# Reading a nanobody interface, one mutation at a time

The target is L-2-amino-thiazoline-4-carboxylic acid hydrolase from a Chloroflexota bacterium, possibly one domain of it. The binder is a nanobody, numbered sequentially along the chain shown. Every structure here is computed, and so is every binding effect; none has been measured, and any could be wrong.

Target: MDTSNMTEGQRRMWDQLVTILLYGLEKGLWDMLGEASFAVTNTVGREMLRVMQEAGLQLDQEDPGELVAEIGRRFVADMAIAESFDIEKENSTVALRVHKCLLMDVEKKLLDQGIKPFMCPFLNIAMAALRERTGGATTITQFDVNPETHRCLLRFQLLD

Starting design: QVQLQESGGGLVQAGGSLRLSCAASGRTSYINVMGWFRKAPGKEREFVAAINLKDGSTYYADSVKGRFAFSRDNAKNTVYLQMNSLKPEDTAVYYCVAKLWGSDIYSDEDSYYYWGQGTQVTVSS

Here is the predicted structure of the unmutated complex.
Amino acid sequence: MDTSNMTEGQRRMWDQLVTILLYGLEKGLWDMLGEASFAVTNTVGREMLRVMQEAGLQLDQEDPGELVAEIGRRFVADMAIAESFDIEKENSTVALRVHKCLLMDVEKKLLDQGIKPFMCPFLNIAMAALRERTGGATTITQFDVNPETHRCLLRFQLLD
Amino acid sequence: QVQLQESGGGLVQAGGSLRLSCAASGRTSYINVMGWFRKAPGKEREFVAAINLKDGSTYYADSVKGRFAFSRDNAKNTVYLQMNSLKPEDTAVYYCVAKLWGSDIYSDEDSYYYWGQGTQVTVSS
Repeated sequence: MDTSNMTEGQRRMWDQLVTILLYGLEKGLWDMLGEASFAVTNTVGREMLRVMQEAGLQLDQEDPGELVAEIGRRFVADMAIAESFDIEKENSTVALRVHKCLLMDVEKKLLDQGIKPFMCPFLNIAMAALRERTGGATTITQFDVNPETHRCLLRFQLLD
Repeated sequence: QVQLQESGGGLVQAGGSLRLSCAASGRTSYINVMGWFRKAPGKEREFVAAINLKDGSTYYADSVKGRFAFSRDNAKNTVYLQMNSLKPEDTAVYYCVAKLWGSDIYSDEDSYYYWGQGTQVTVSS
């Protein structure tokens, strides 16, 4: 799709459409499945990862922290879906802090209704990539989203 | 919609006690942690205490440990913070906080999405 000739008003409507679609999908899944919606994230993450690799994402890094950093660089530098990220590595834990993600409006709508967001590209893709490298031996030990502070806190535990 | 309402603040002499309450209303069944932060004039917000609602574990900042204690009323979705041996440096606006799911990192205010409007606690010397 060529968006290079969009008016400013059309571009705003495109951004709103992404928000509407993602919110509708998450809310609809939640209304049907409740907490079982979290089980969808593994399959979603694998498919999103596959599409991004077809689009040129290369994950050659052997170190799990560097692998997550490469995903972060793709999202921030290439896709501009967040303003910045930080990584903290300690032992078998990789912590990722994301700043000013474009999807915060979706997450705010869900949180305002007491619904834990489960569709975050950083979460879904990083978890899929780490699980592929560890043969499934990766768990999420922190996923906190705060649209008011514009921060998303992720922590992955690598089981050895 | 999740809403948090604090109560129980007020003026007390040093050495005295107060009990803060926080009632959660709305879609509260997924709240896993409730707690308190406080803001004194000229200071940053600081963590005071938190309780894990699933297992009952409590966590306290060092400055209040041994003086403050949690209790709860599960039937009313309410937690209480008993504050004993109050000092002038405990003077602050106390905010109830909550989160749906997260880590055992309780002192990071960024991990809490739900905030009450605050209740003033003033400890006179």

How does the starting design sit? Mostly through CDR3. In the model, its Trp101 packs on the target's Lys116, Ile140, Gln142 and Phe143. Its Asp110 forms a salt bridge with target Arg151, and its Tyr113 lies against target Leu111, Asn146 and Pro147 while hydrogen-bonding to Lys108 and Asp112. CDR1 adds Tyr30, packed on target Trp30 and Glu35. Each design below changes the best design so far.

## 1. Tyr30→His, Gly102→Arg, Ser111→Arg

Q: Tyr30 is in CDR1; Gly102 and Ser111 are in CDR3, where Ser111 packs on target Asp144. What happens when they become His, Arg and Arg?

A: The design is predicted to bind much worse, so the start remains the best design so far. The model no longer places the binder with confidence, so no new contacts can be read. One possible reason is size: two small CDR3 residues become long ones. The three effects cannot be separated.

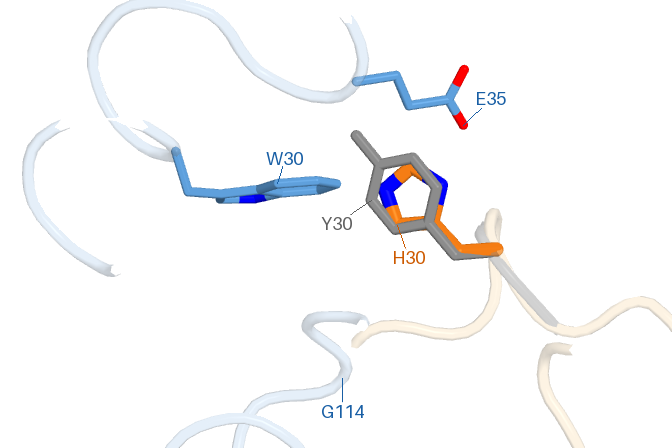
Tyr30→His laid onto the earlier design's pose, with the old side chain gray, the new one orange, and target Trp30, Glu35 and Gly114 blue. Throughout, dashed lines are the polar contacts of just the one model drawn; the text goes by what most predictions agree on, which may be fewer bonds.

## 2. Tyr30→Ser, Leu53→Arg, Leu100→Ile

Q: Now Tyr30 becomes Ser, Leu53 in CDR2 becomes Arg, and Leu100 in CDR3, which packs on target Gly114, Ile115 and Lys116, becomes Ile. Does the interface gain or lose?

A: These mutations are predicted to improve binding, and this becomes the best design so far. Ser30 gives up the packing on Trp30 and Glu35, and residue 53 has no steady contact before or after. Ile100 keeps its neighbors and adds target Leu111, a sensible match of greasy side chains. Elsewhere, Trp101 gains a hydrogen bond to the backbone of Pro117, and Tyr106 now reaches Gln142 and Arg155. Which mutation matters most is unresolved.

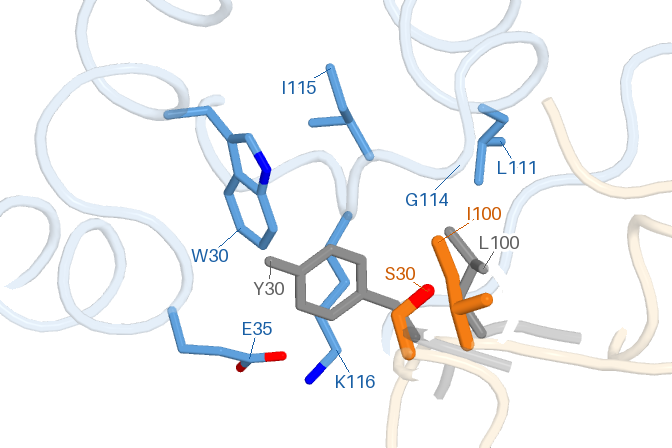
Leu100→Ile and Tyr30→Ser near target Trp30, Glu35, Leu111, Gly114, Ile115 and Lys116.

## 3. Ile100→Leu, Tyr113→Gln, Tyr114→Glu

Q: Ile100 returns to Leu, while two neighboring CDR3 tyrosines, both packed on target Leu111, become Gln and Glu. Can polar chains do their work?

A: Binding is predicted to be far worse, and the previous design is kept. The binder's placement becomes uncertain. Tyr113 had also packed on Pro147 and hydrogen-bonded to Asp112. Losing two aromatic rings beside Leu111 may be the cost, though the mutations were made together.

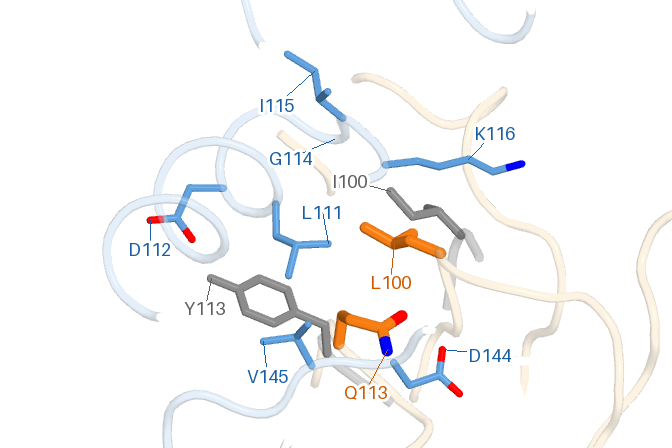
Ile100→Leu and Tyr113→Gln laid onto the earlier design's pose, near target Leu111, Asp112, Gly114, Ile115, Lys116, Asp144 and Val145.

## 4. Trp101→Gln, Gly102→Asn, Ser107→Pro

Q: Trp101 is the large CDR3 side chain packed on target Phe38, Lys116, Ile140, Gln142 and Phe143. What if it becomes Gln, with Gly102→Asn and Ser107→Pro alongside?

A: The design is predicted to bind much better, and it takes over as the best design so far. Gln101 packs on Leu111 and Asp144, and its backbone hydrogen-bonds to Lys116. Asn102 only grazes Thr141, and Pro107 has no steady contact. Elsewhere, Asp108 now packs on Leu153, and the backbone of Glu109 hydrogen-bonds to Asn146. These contacts do not fully explain so large a gain, nor do they show which mutation drives it.

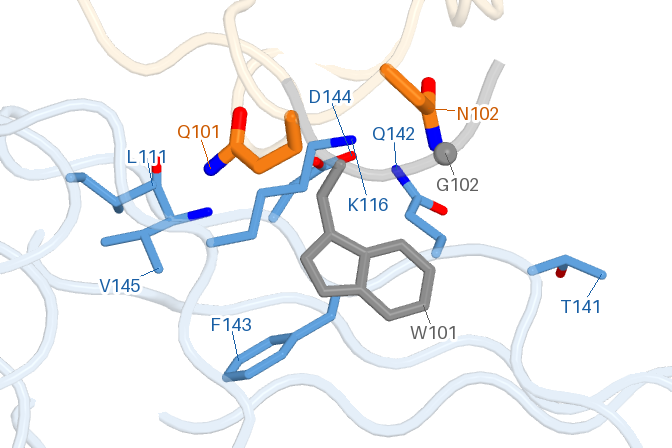
Trp101→Gln and Gly102→Asn near target Leu111, Lys116, Thr141, Gln142, Phe143, Asp144 and Val145.

## 5. Asp104→Leu, Tyr112→Val, Tyr113→Leu

Q: Asp104 and Tyr112 in CDR3 make only slight contact with the target, whereas Tyr113 packs on Lys108, Leu111, Asp112, Val145 and Pro147. What if all three turn aliphatic?

A: Binding is predicted to be severely impaired, and the best design so far is unchanged. No dependable pose remains. Leu113 is still greasy, but it has neither the aromatic ring nor the hydroxyl that hydrogen-bonded to the target, which may be why it fails to substitute. The other two mutations could also contribute.

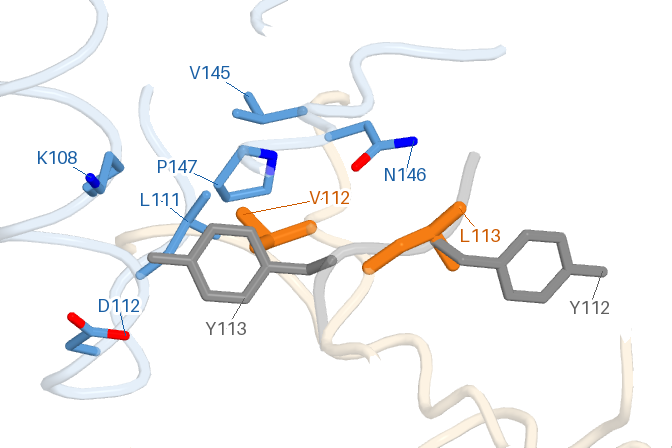
Tyr113→Leu and Tyr112→Val laid onto the earlier design's pose, near target Lys108, Leu111, Asp112, Val145, Asn146 and Pro147.

## 6. Tyr106→Ser, Asp108→Ile, Tyr113→Asn

Q: Three CDR3 contacts change at once: Tyr106 packs on target Gln142, Asp108 forms a salt bridge with Arg97, and Tyr113 holds its central place. Do Ser, Ile and Asn suffice?

A: Much worse binding is predicted, so nothing is carried forward. The model cannot settle the complex. Ile108 cannot pair with the positive Arg97, and Asn113 has no ring; either loss could matter, and this design does not tell them apart.

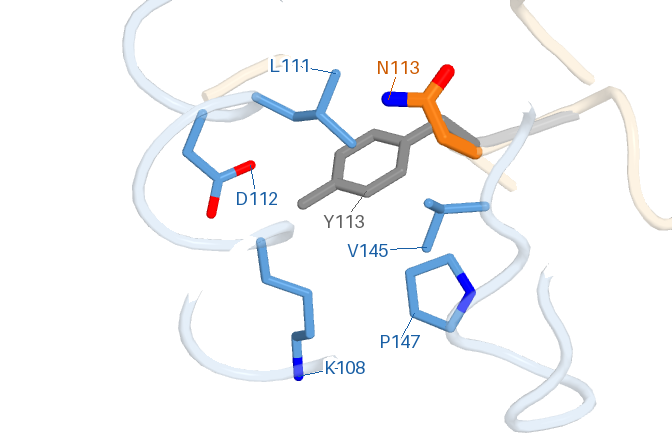
Tyr113→Asn laid onto the earlier design's pose, near target Lys108, Leu111, Asp112, Val145 and Pro147.

## 7. Arg27→Tyr, Tyr106→Gln, Glu109→Phe

Q: Arg27 in CDR1 packs on target Gln113. In CDR3, Tyr106 packs on Gln142, and Glu109 forms a salt bridge with Arg151. What do Tyr, Gln and Phe bring?

A: This design is predicted to bind worse, and the earlier one stays. Tyr27 keeps Gln113 and adds Gly114, and Gln106 still packs on Gln142. Phe109 keeps only its packing on Thr149, losing the salt bridge and a backbone hydrogen bond to Asn146. An uncharged side chain facing Arg151 is a likely weakness, but Gln101 also loses its contacts with Leu111 and Lys116.

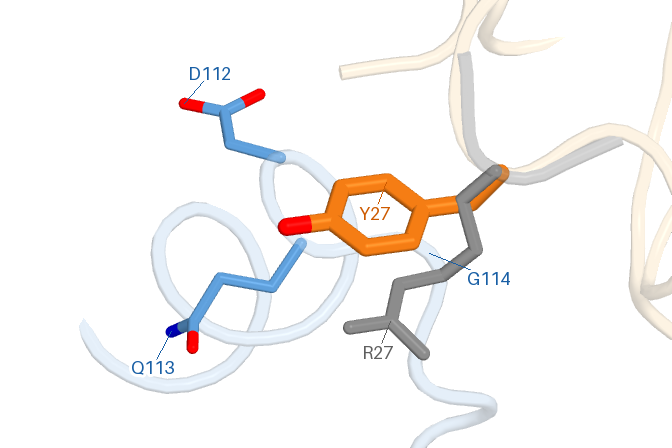
Arg27→Tyr, with the old binder laid onto the new pose, near target Asp112, Gln113 and Gly114.

## 8. Asp104→Phe, Asp110→Glu, Tyr113→Gly

Q: Asp110 in CDR3 forms salt bridges with target Arg97 and Arg151. Is Glu, with the same charge, a fair exchange when Asp104→Phe and Tyr113→Gly come with it?

A: The prediction is much worse binding, and the best design so far holds its place. Confidence in the pose is lost. Gly113 has no side chain to replace Tyr113's broad contact, a plausible cause. Whether Glu110 is harmful by itself remains open.

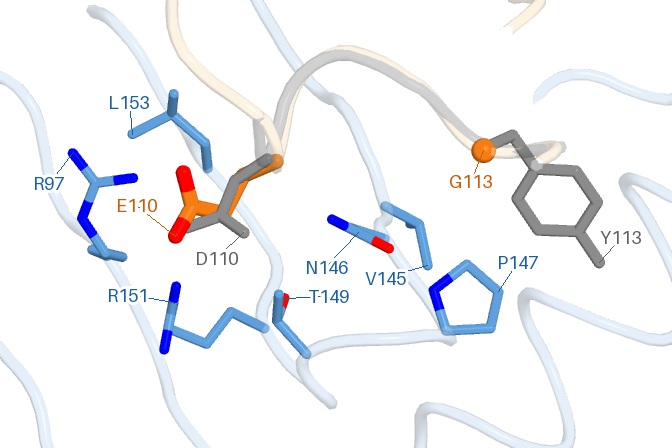
Asp110→Glu and Tyr113→Gly laid onto the earlier design's pose, near target Arg97, Val145, Asn146, Pro147, Thr149, Arg151 and Leu153.

## 9. Lys99→Asn, Asp108→Asn, Glu109→Pro

Q: These CDR3 residues each carry a charge paired with the target: Lys99 with Asp144, Asp108 with Arg97, Glu109 with Arg151. What if all three charges go?

A: Binding is predicted to be greatly impaired, and the mutations are dropped. Here the contacts can be read. Asn99 keeps a hydrogen bond to Asp144, but Asn108 only brushes Leu153 and Pro109 only brushes Asn146. Asp110 also loses its salt bridge with Arg97. Lost charge pairing probably explains much of this, without showing which pair counts most.

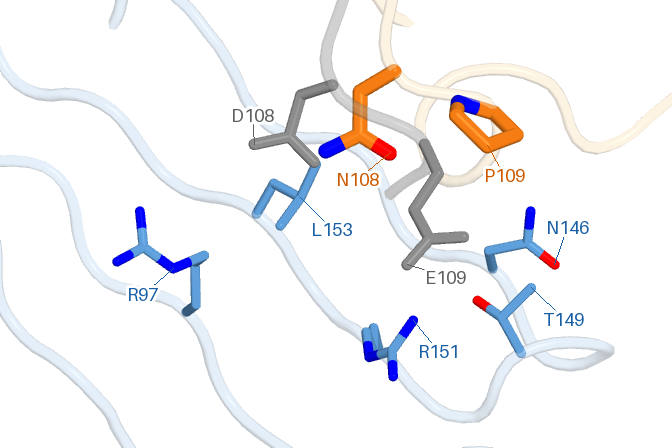
Glu109→Pro and Asp108→Asn near target Arg97, Asn146, Thr149, Arg151 and Leu153.

## 10. Arg27→Val, Glu109→His, Tyr112→Arg

Q: Arg27 in CDR1 becomes Val, and in CDR3 Glu109 becomes His while the lightly touching Tyr112 becomes Arg. Can the interface absorb this?

A: It is predicted to bind far worse, leaving the best design so far as it was. The binder has no trustworthy placement. His109 lacks the negative charge that paired with Arg151, a reasonable suspect, but the three changes remain entangled.

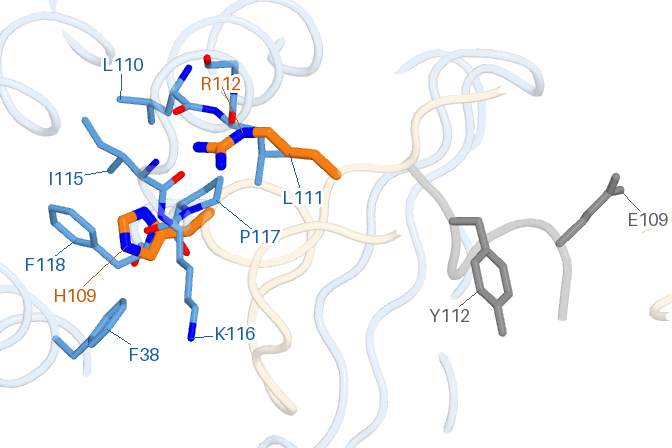
Glu109→His and Tyr112→Arg laid onto the earlier design's pose, near target Phe38, Leu110, Leu111, Asp112, Ile115, Lys116, Pro117 and Phe118.

## 11. Ser111→Tyr

Q: Ser111 in CDR3 hydrogen-bonds to target Gln142. Tyr also has a hydroxyl, on a much larger side chain. Is the hydroxyl enough?

A: Apparently not: this mutation alone is predicted to impair binding severely, and Ser111 is retained. The modelled pose is no longer reliable. Size is the likely problem, since Tyr keeps a hydroxyl but needs far more room.

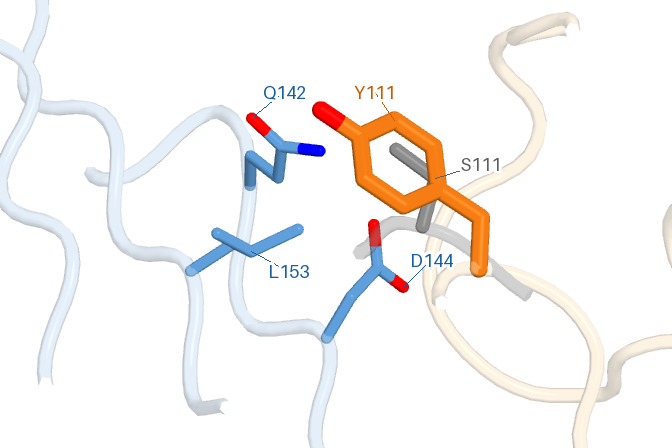
Ser111→Tyr near target Gln142, Asp144 and Leu153.

## 12. Lys99→Arg

Q: Lys99 in CDR3 forms a salt bridge with target Asp144. What does exchanging one positive side chain for another do?

A: The mutation is predicted to improve binding, and the result is the new best design so far. Arg99 keeps the salt bridge, and Ser111 gains a hydrogen bond to the same Asp144. Against that, Gln101 loses packing on Leu111 and Asp108 loses packing on Leu153. The extra polar contact may help, but the contact changes are mixed.

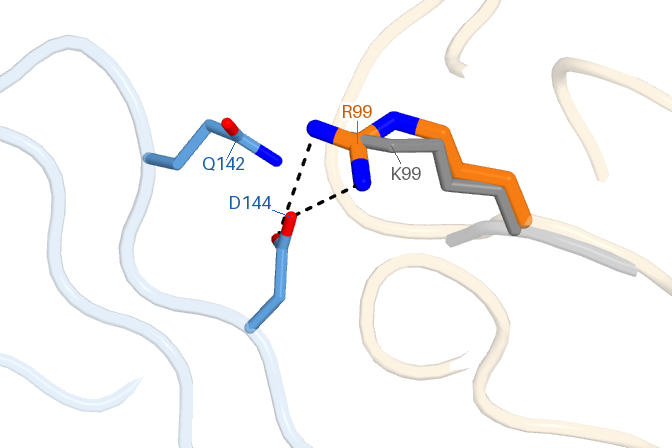
Lys99→Arg near target Gln142 and Asp144.

## 13. Tyr113→Arg

Q: Tyr113 in CDR3 packs on target Lys108, Leu111, Asp112, Val145 and Pro147, with hydrogen bonds to Asp112 and the backbone of Lys108. Could a long, charged Arg, tested alone, cover the same ground?

A: No. Much worse binding is predicted, and Tyr113 stays. The pose is lost with this single mutation, so the effect belongs to position 113. Arg is long and can hydrogen-bond, but it has no aromatic ring, which is probably what this mixed patch misses.

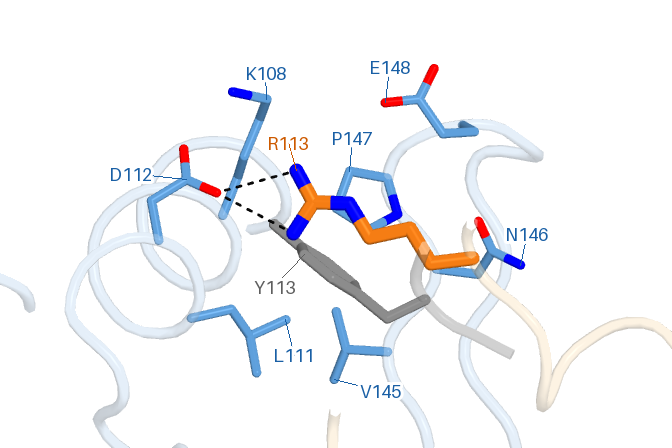
Tyr113→Arg near target Lys108, Leu111, Asp112, Val145, Asn146, Pro147 and Glu148.

## 14. Glu109→Gln, Asp110→Ser, Tyr113→Gly

Q: Glu109 and Asp110 put two negative charges in CDR3 near target Arg97 and Arg151. What if they become Gln and Ser, with Tyr113→Gly?

A: The design is predicted to bind far worse and is set aside. No firm pose survives. Two charge partners and a ring vanish together; any of these could be responsible, though position 113 is already sensitive by itself.

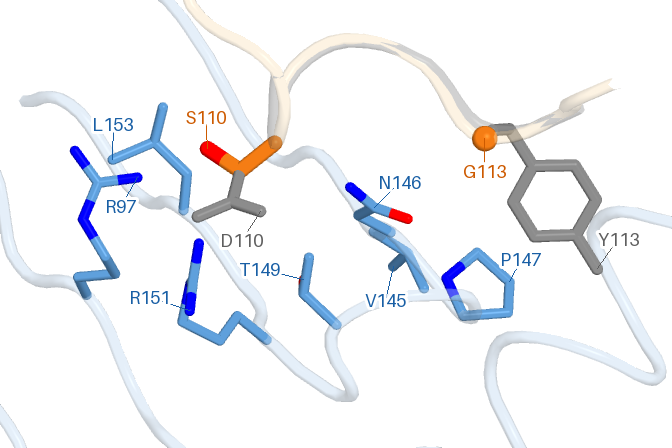
Asp110→Ser and Tyr113→Gly laid onto the earlier design's pose, near target Arg97, Val145, Asn146, Pro147, Thr149, Arg151 and Leu153.

## 15. Gln101→Phe, Tyr106→Pro, Asp108→Asn

Q: An aromatic side chain returns at CDR3 position 101, while Tyr106, packed on target Gln142, becomes Pro and Asp108, paired with Arg97, becomes Asn. Is more greasy contact a benefit?

A: Binding is predicted to be worse, and the best design so far is kept. Phe101 does pack on Leu111, Gly114, Ile115 and Lys116, but the backbone hydrogen bond to Lys116 disappears. Pro106 has no steady contact, and Asn108 only skims Arg97 and Leu153. The lost salt bridge may outweigh the added packing, but the mutations are not separated.

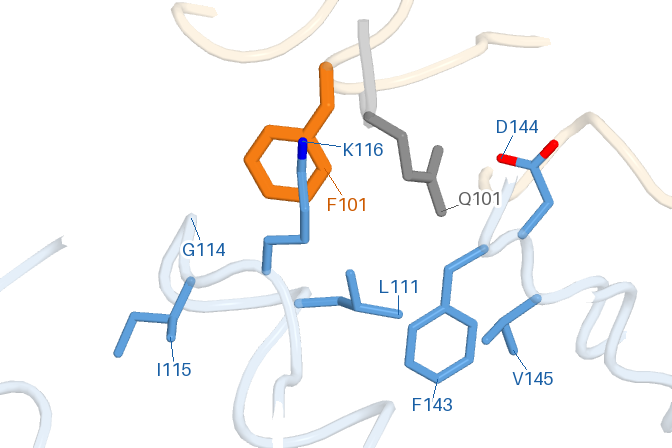
Gln101→Phe near target Leu111, Gly114, Ile115, Lys116, Phe143, Asp144 and Val145.

## 16. Asp108→Ser, Ser111→Leu, Tyr113→Thr

Q: In CDR3, Asp108 pairs with target Arg97, Ser111 hydrogen-bonds to Gln142 and Asp144, and Tyr113 makes its wide contact. What follows from Ser, Leu and Thr?

A: Much worse binding is predicted, and the mutations are rejected. The complex has no confident arrangement. Thr113 retains a hydroxyl but no ring, while Leu111 cannot hydrogen-bond through its side chain. Both losses are plausible causes.

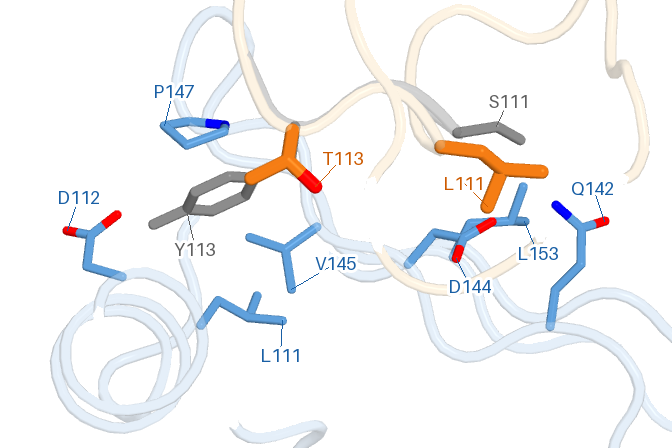
Tyr113→Thr and Ser111→Leu laid onto the earlier design's pose, near target Leu111, Asp112, Gln142, Asp144, Val145, Pro147 and Leu153.

## The best design overall

The best design is the one reached with Lys99→Arg, which also carries Tyr30→Ser, Leu53→Arg, Leu100→Ile, Trp101→Gln, Gly102→Asn and Ser107→Pro. It is predicted to bind much better than the start.

Final design: QVQLQESGGGLVQAGGSLRLSCAASGRTSSINVMGWFRKAPGKEREFVAAINRKDGSTYYADSVKGRFAFSRDNAKNTVYLQMNSLKPEDTAVYYCVARIQNSDIYPDEDSYYYWGQGTQVTVSS

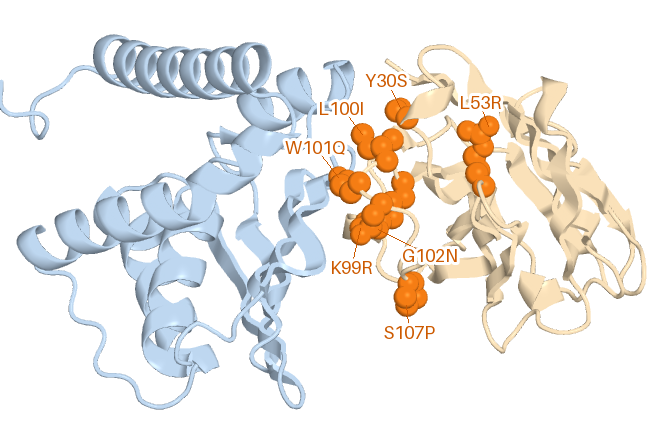
The whole final complex, with the target pale blue, the binder pale orange, and the side chains that differ from the start as orange spheres.

## What this target wants from a binder

The predictions favor a CDR3 that combines one well-placed aromatic with matched charges. Position 113 is the clearest case: keep Tyr against target Lys108, Leu111, Asp112, Val145 and Pro147. Every replacement tried there fared far worse, including Arg alone, and none was aromatic.

At position 111, keep Ser, small and polar, beside Gln142 and Asp144. Tyr alone is predicted to be very damaging, and Arg and Leu did no better in combinations. At position 99, a positive side chain suits Asp144, with Arg predicted to beat Lys.

Acidic residues at 108, 109 and 110 suit target Arg97 and Arg151. Designs that removed these charges all fared worse, but always with other mutations, so the share of each is uncertain. Even Glu for Asp110 was tested only alongside the loss of Tyr113.

Position 101 favors Gln over Trp or Phe, and position 100 accepts Ile near Leu111, but both lessons come from combined mutations. Above all, avoid trading Tyr113 for a non-aromatic residue, crowding Ser111, or stripping the acidic residues that face the target's arginines.